# Side-chain swaps in a minibinder for a Bacteroidia response regulator

The target is a response regulator from Bacteroidia.

Target sequence: MADENNTLLYVDDESINLMLFDKLFSKNYNVITAESGFKALDLMQKHPEIKLIFSDMKMPEMNGIEFIKKAQQQYSDKCYYIISGYEINDEIDEALTKGLISDYFKKPFNMVELNNAIQKNLEQ

Starting minibinder: HLTRAERRAMYRRWIRQLRIWRRQWQARLRELIRLGSSASLRYQKRLTRINIRGIEELIAFFERLL

Predicted complex (target, then binder):
Amino acid sequence: MADENNTLLYVDDESINLMLFDKLFSKNYNVITAESGFKALDLMQKHPEIKLIFSDMKMPEMNGIEFIKKAQQQYSDKCYYIISGYEINDEIDEALTKGLISDYFKKPFNMVELNNAIQKNLEQ
Amino acid sequence: HLTRAERRAMYRRWIRQLRIWRRQWQARLRELIRLGSSASLRYQKRLTRINIRGIEELIAFFERLL
Repeated sequence: MADENNTLLYVDDESINLMLFDKLFSKNYNVITAESGFKALDLMQKHPEIKLIFSDMKMPEMNGIEFIKKAQQQYSDKCYYIISGYEINDEIDEALTKGLISDYFKKPFNMVELNNAIQKNLEQ
Repeated sequence: HLTRAERRAMYRRWIRQLRIWRRQWQARLRELIRLGSSASLRYQKRLTRINIRGIEELIAFFERLL
């Protein structure tokens, strides 16, 4: 039973990915999408109810790890994840080791993996 | 800023990508069916079907805009 009071943020510069994430999760969660790390930071200020943040790694001007580093400075109590179409790299691995992100997932979106991560986080 | 032609070309690219992903999840679903019917497998099949349905709905949405 998904908790519709829980709010997810998904950040990706490609509109099709934002639309698919919204389509897959908005029946069970409150979904906010952002087209860049800059827009995501603005939305996080306006929406303190956001609990879990998923970000694409490769985005123009501010990549996913750069975005999360900035967000963590003000929102360290929220949970952060990377979703990428590329192999894990040293930057993502370091972020995992330092606890900057809780996990990493690959595209295309895997509902089994993502829903497990969301449910596990909400139980804690 | 996009012309009508550019917007339609964009929708066709998105539909192609969505069809690739649909095939991948359909193949995964077939594998899950072959593996059996445990509680864990039923959960995975259910979520994989939701994956496929979401993709199909977006394909239909963009096809209607062409």

All structures and binding effects described here are computed predictions, not measurements.

## 1. What does Asn51 to Glu do?

Swapping the binder's Asn51 to Glu greatly reduces predicted binding. In the parent sequence, Asn51 on helix 2 rests against target Met111 and hydrogen-bonds to the backbone of Phe109 and Met111. Glu is longer, charged and unable to donate a hydrogen bond, which may not suit this arrangement. The variant has no reliable pose to check.

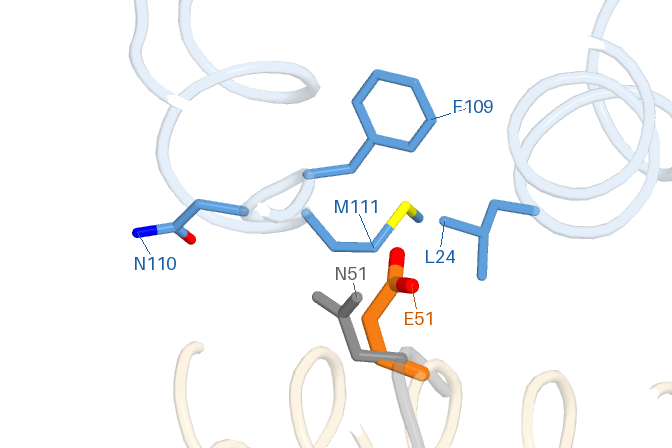
Asn51 to Glu overlaid on the parent pose, with the old side chain gray, the new one orange, and target Leu24, Phe109, Asn110 and Met111 blue. Only one of the repeated predictions is pictured each time, with dashes for its possible hydrogen bonds; the text follows the consensus of the predictions, so the two can differ.

## 2. How does Trp14 to Leu fare?

This swap scores far below the parent sequence. Trp14, on helix 1, lies against target Ser15 and Ile16, whereas Leu meets Ile16, Met19 and Leu20. The binder shifts, and its Tyr43 loses hydrogen bonds to target Asn115 and Asn116. The large ring may help set the docking position.

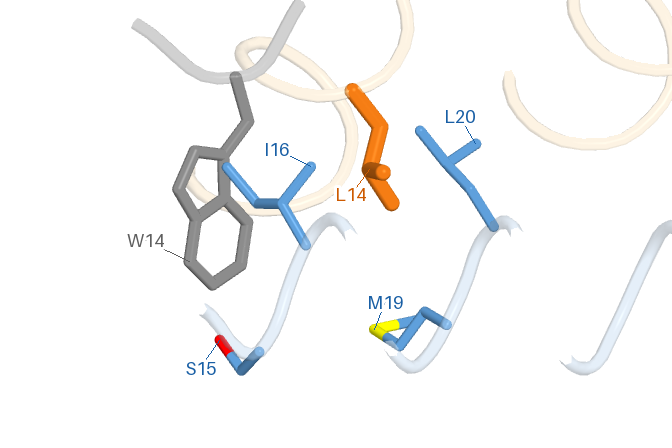
Trp14 to Leu beside target Ser15, Ile16, Met19 and Leu20.

## 3. What about Glu57 to Ala with Leu58 to Phe?

The pair is predicted to be very harmful. On helix 2, Glu57 forms a salt bridge with target Lys23, and Leu58 nestles against target Met19 and Leu20. Ala cannot pair charges and Phe may be too bulky, but with no dependable pose, neither can be singled out.

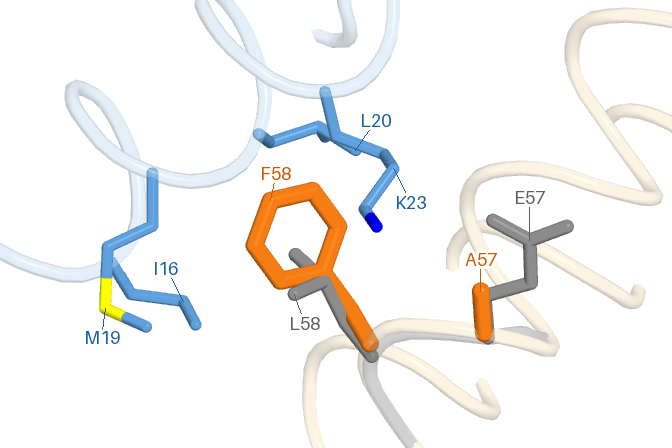
Glu57 to Ala and Leu58 to Phe overlaid on the parent pose, near target Ile16, Met19, Leu20 and Lys23.

## 4. What comes of Gln24 to Trp with Trp25 to Tyr?

Predicted affinity is much lower. Binder Gln24 only grazes target Pro108, while Trp in its place covers Lys107 and Pro108. Tyr25 keeps the old ring's contact with Pro108 and trades Asn110 for Phe109, hydrogen-bonding to its backbone. Meanwhile, binder Tyr43 and Leu47 let go of target Asn115, so gains on helix 1 may come at helix 2's expense.

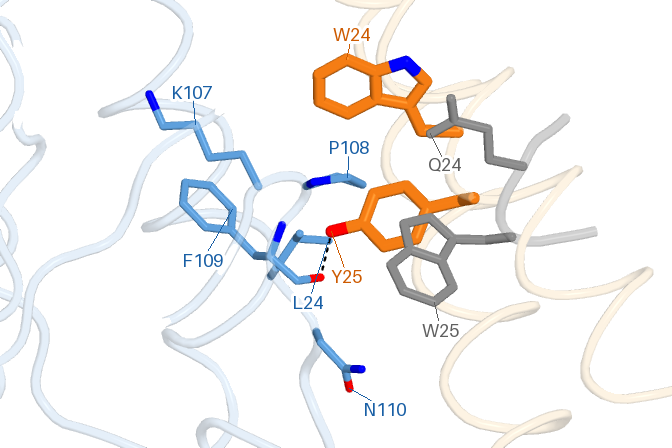
Gln24 to Trp and Trp25 to Tyr with target Leu24 and Lys107 through Asn110.

## 5. How does Trp14 to Ile compare?

The variant is expected to be a far weaker binder. Like Leu, Ile gives up target Ser15 and meets Ile16, Met19 and Leu20. The pose shifts again, breaking binder Tyr43's hydrogen bonds and Gln44's contact with target Val112. Hydrophobicity alone seems insufficient at position 14.

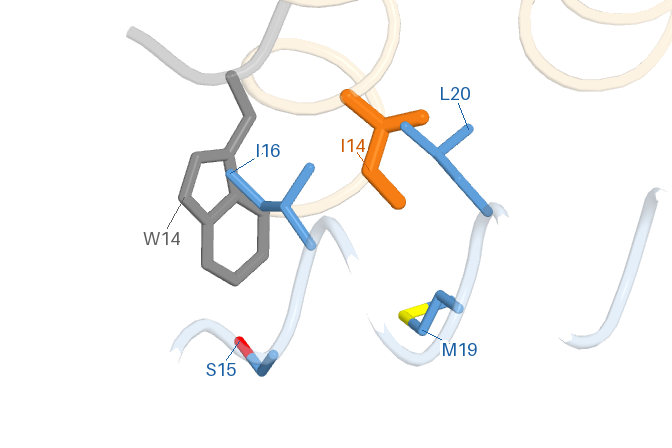
Trp14 to Ile beside target Ser15, Ile16, Met19 and Leu20.

## 6. What follows from Leu47 to Phe?

Predicted binding is sharply reduced. Leu47, on helix 2, fits against target Met111, Val112 and Asn115. With Phe, the binder adopts a different pose, placing the ring by target Asn28, Tyr29 and Asn115. The original niche probably cannot hold a rigid aromatic group.

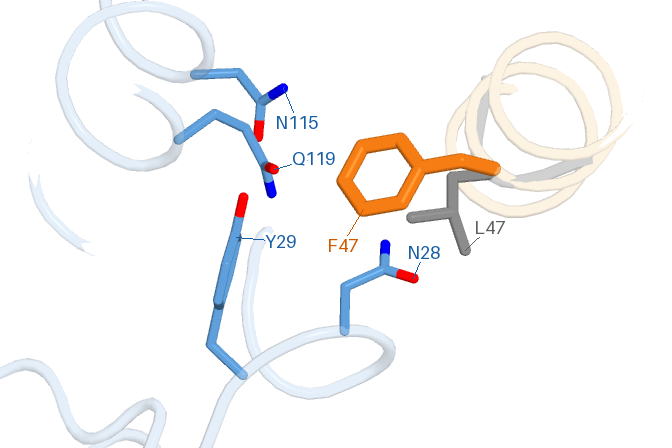
Leu47 to Phe, with the old binder overlaid on the new pose, near target Asn28, Tyr29, Asn115 and Gln119.

## 7. What is the effect of Phe62 to Thr?

It scores below the parent sequence. Phe62, near the end of helix 2, covers target Ile16 and Met19, while the smaller, more polar Thr only brushes Ile16. Binder Leu58 picks up contact with Ile16, apparently too little to replace the ring.

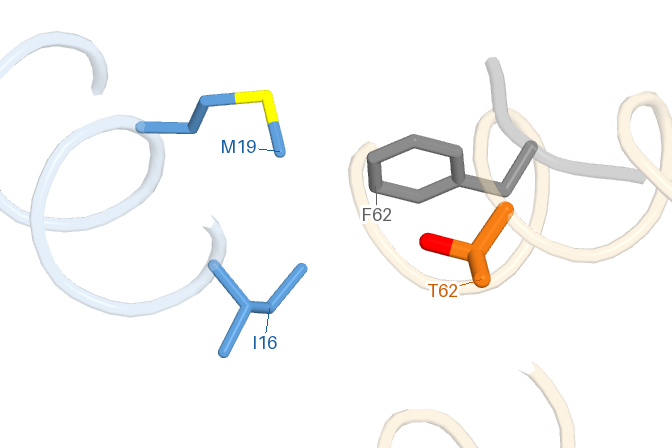
Phe62 to Thr beside target Ile16 and Met19.

## 8. How do Gln44 to Ser and Glu57 to Val fare together?

They are predicted to be strongly harmful, and the binder's placement becomes uncertain. Ser may be too short to reach target Val112 as Gln44 does, and Val cannot keep Glu57's salt bridge to target Lys23. Either loss could be responsible.

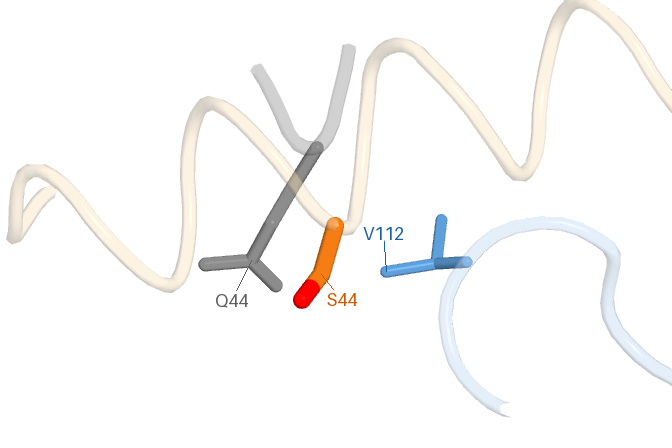
Gln44 to Ser beside target Val112.

## 9. What about Ile50 to Val with Gly54 to Asp?

This variant scores far below the parent sequence. Both helix 2 positions start with only glancing contacts: Ile50 with target Leu24 and Met111, and Gly54 with target Leu20, Lys23 and Leu24. Asp may force a charge against the leucines, though no trustworthy pose emerges and Val could also contribute.

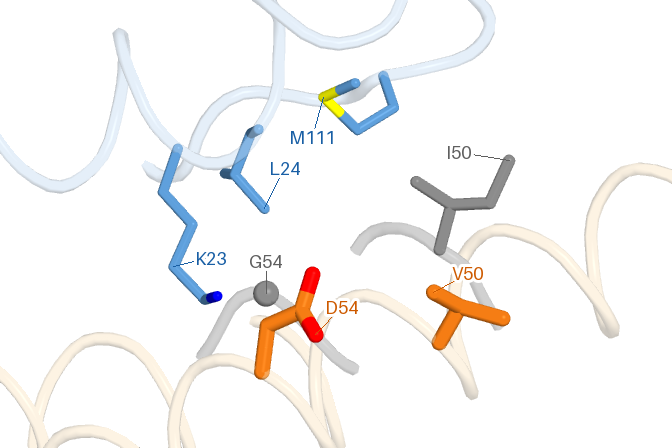
Ile50 to Val and Gly54 to Asp near target Lys23, Leu24 and Met111.

## 10. Where does Trp14 to Tyr lead?

Predicted affinity is much lower. Tyr keeps target Ile16 but loses Ser15, while binder Trp25 gains a backbone hydrogen bond to target Phe109. These modest changes hardly explain the drop. Still, every replacement for Trp14 loses Ser15, suggesting that the indole's size and shape matter.

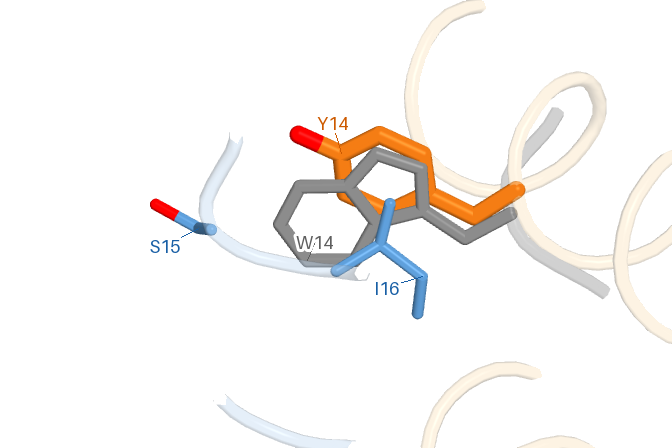
Trp14 to Tyr beside target Ser15 and Ile16.

## 11. What does Gly54 to Ala do?

The swap is predicted to be helpful. Where Gly only skims the target, Ala's methyl group settles against Leu24, and binder Leu58 gains contact with target Lys23. Ala probably fills a small gap, and it also favors a helix more than Gly does. The parent sequence now carries Ala54.

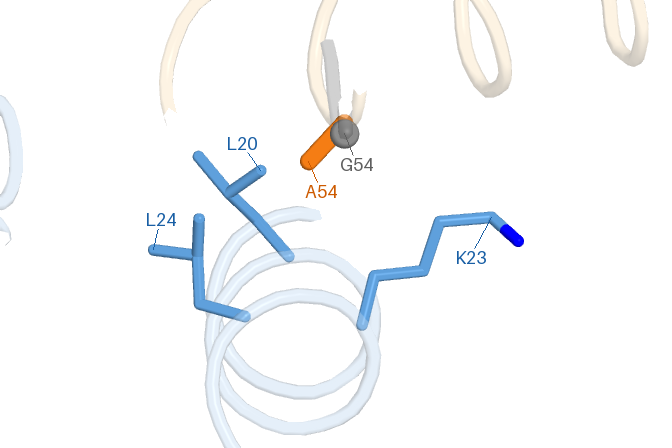
Gly54 to Ala near target Leu20, Lys23 and Leu24.

## 12. How does Trp25 to Tyr fare by itself?

It scores below the new parent sequence. Tyr again keeps target Pro108, leaves Asn110 and hydrogen-bonds to the Phe109 backbone. Across the interface, binder Trp14 gains target Met19, but Leu58 and Phe61 both lose it, which may outweigh the new bond.

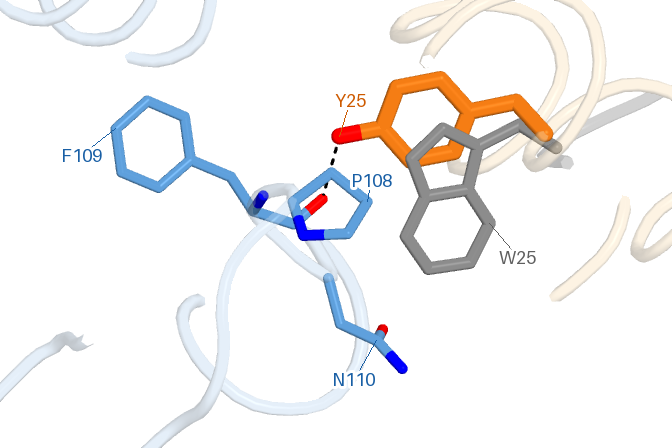
Trp25 to Tyr beside target Pro108, Phe109 and Asn110.

## 13. What happens when Trp25 to Tyr joins Asn51 to Glu?

Predicted binding is improved. In the parent sequence, Asn51 touches target Met111 and hydrogen-bonds to the Phe109 backbone. Now Tyr25 bonds to that backbone, while Glu51 bonds to the backbone of Met111 and lies against target Leu24 and Met111.

The two seem to divide the work, with Tyr donating a hydrogen bond that Glu cannot. Each is predicted to be harmful alone, although the lone Glu51 trial also lacks Ala54, which may matter. Both swaps enter the parent sequence.

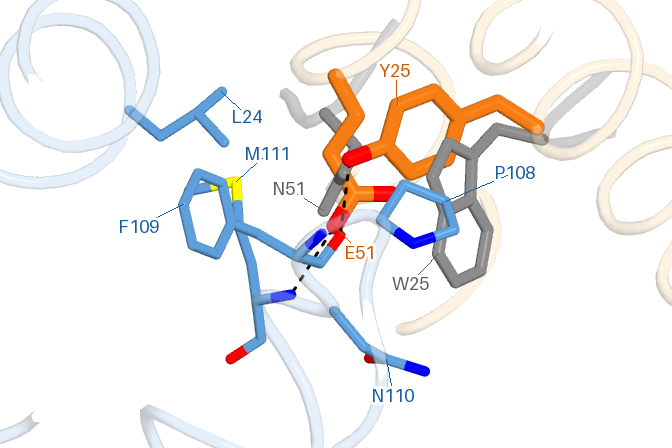
Trp25 to Tyr and Asn51 to Glu with target Leu24 and Pro108 through Met111.

## 14. What comes of Glu51 to Tyr with Ala54 to Trp?

The result is expected to be a much weaker binder, with no well-defined pose. Tyr removes the carboxylate that bonds to target Met111's backbone, and Trp replaces a methyl group now touching target Lys23. Large rings a helical turn apart probably crowd the interface.

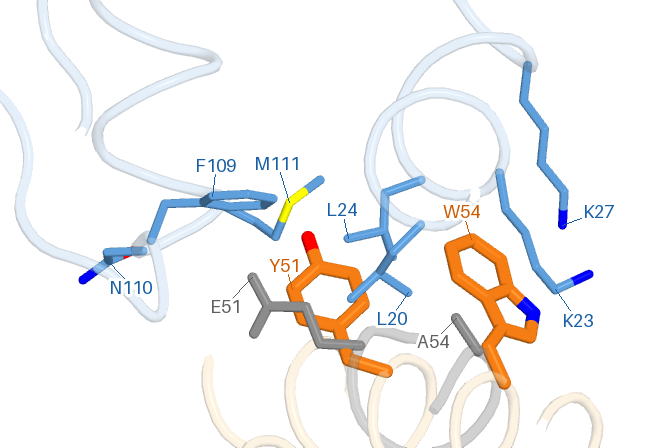
Glu51 to Tyr and Ala54 to Trp amid target Leu20, Lys23, Leu24, Lys27 and Phe109 through Met111.

## 15. What about Ala54 to Lys with Phe62 to Met?

Predicted affinity is far lower. Lys54 adds contact with target Leu24 but brings a positive charge beside target Lys23. Met62 keeps target Ile16 and loses Met19. Charge repulsion and thinner hydrophobic cover are both plausible causes.

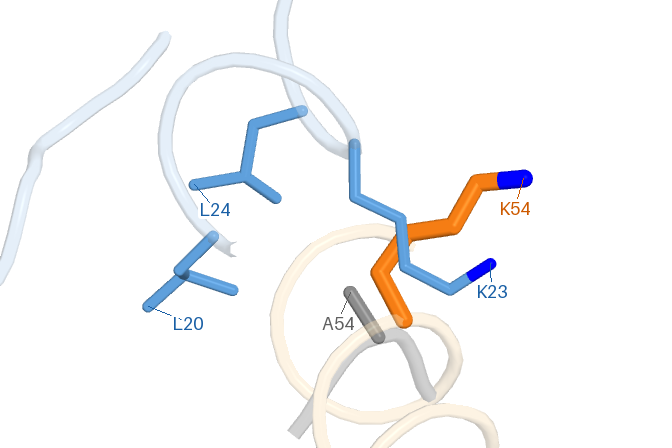
Ala54 to Lys near target Leu20, Lys23 and Leu24.

## 16. How do Glu57 to Asn and Leu58 to Asn fare?

Together they are predicted to be very harmful, leaving the docking uncertain. Neutral Asn57 cannot form the salt bridge to target Lys23, and polar Asn58 is a poor substitute for a leucine lying against target Leu20 and Lys23. Their separate effects are unknown.

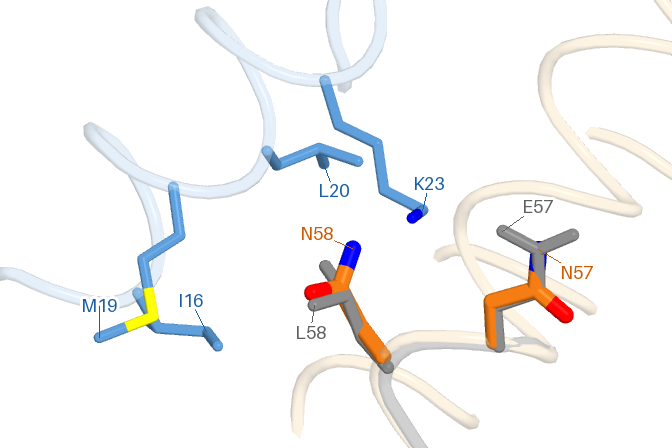
Glu57 to Asn and Leu58 to Asn overlaid on the parent pose, near target Ile16, Met19, Leu20 and Lys23.

## 17. What does Ala54 to Pro do?

Predicted binding is greatly reduced. Pro keeps target Lys23 and adds Leu20 and Leu24, but binder Tyr43 and Gln44 lose target Val112, and Glu51 loses Leu24. Proline lacks the backbone NH that a helix relies on, so it probably distorts helix 2.

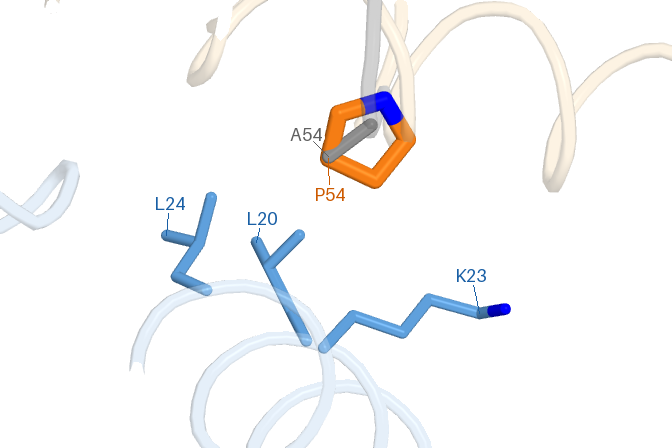
Ala54 to Pro near target Leu20, Lys23 and Leu24.

## What does this target want from a binder?

The best design, from trial 13, carries Trp25 to Tyr, Asn51 to Glu and Gly54 to Ala. It scores far above the starting sequence, with a confidently modelled interface.

Final sequence: HLTRAERRAMYRRWIRQLRIWRRQYQARLRELIRLGSSASLRYQKRLTRIEIRAIEELIAFFERLL

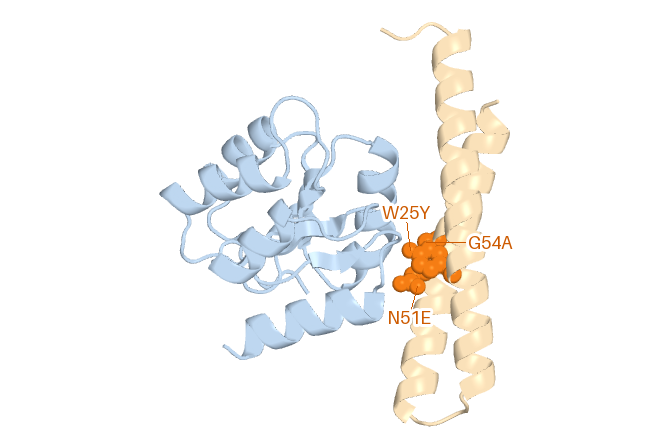
The final complex, with the target pale blue, the binder pale orange and the changed side chains as orange spheres.

The predictions favor large aromatics over target Ile16 and Met19, with Trp at binder position 14 and Phe at 62. Binder Leu18, Trp21, Ile55 and Leu58 extend this hydrophobic cover across target Ile16 and Leu20, while Leu47 suits target Met111 and Val112.

At the target's Pro108 to Met111 stretch, they favor binder Tyr25 and Glu51 together, both hydrogen-bonding to the backbone. Beside target Lys23, they favor a small, helix-friendly Ala54. Keeping Glu57's salt bridge and Leu58 also looks prudent, though these are only changed in pairs of swaps.

The predictions argue against shrinking Trp14 or Phe62, putting Phe at 47 or Pro at 54, and separating Tyr25 from Glu51. Bulk or charge at 54 is also suspect, on the weaker evidence of combined swaps.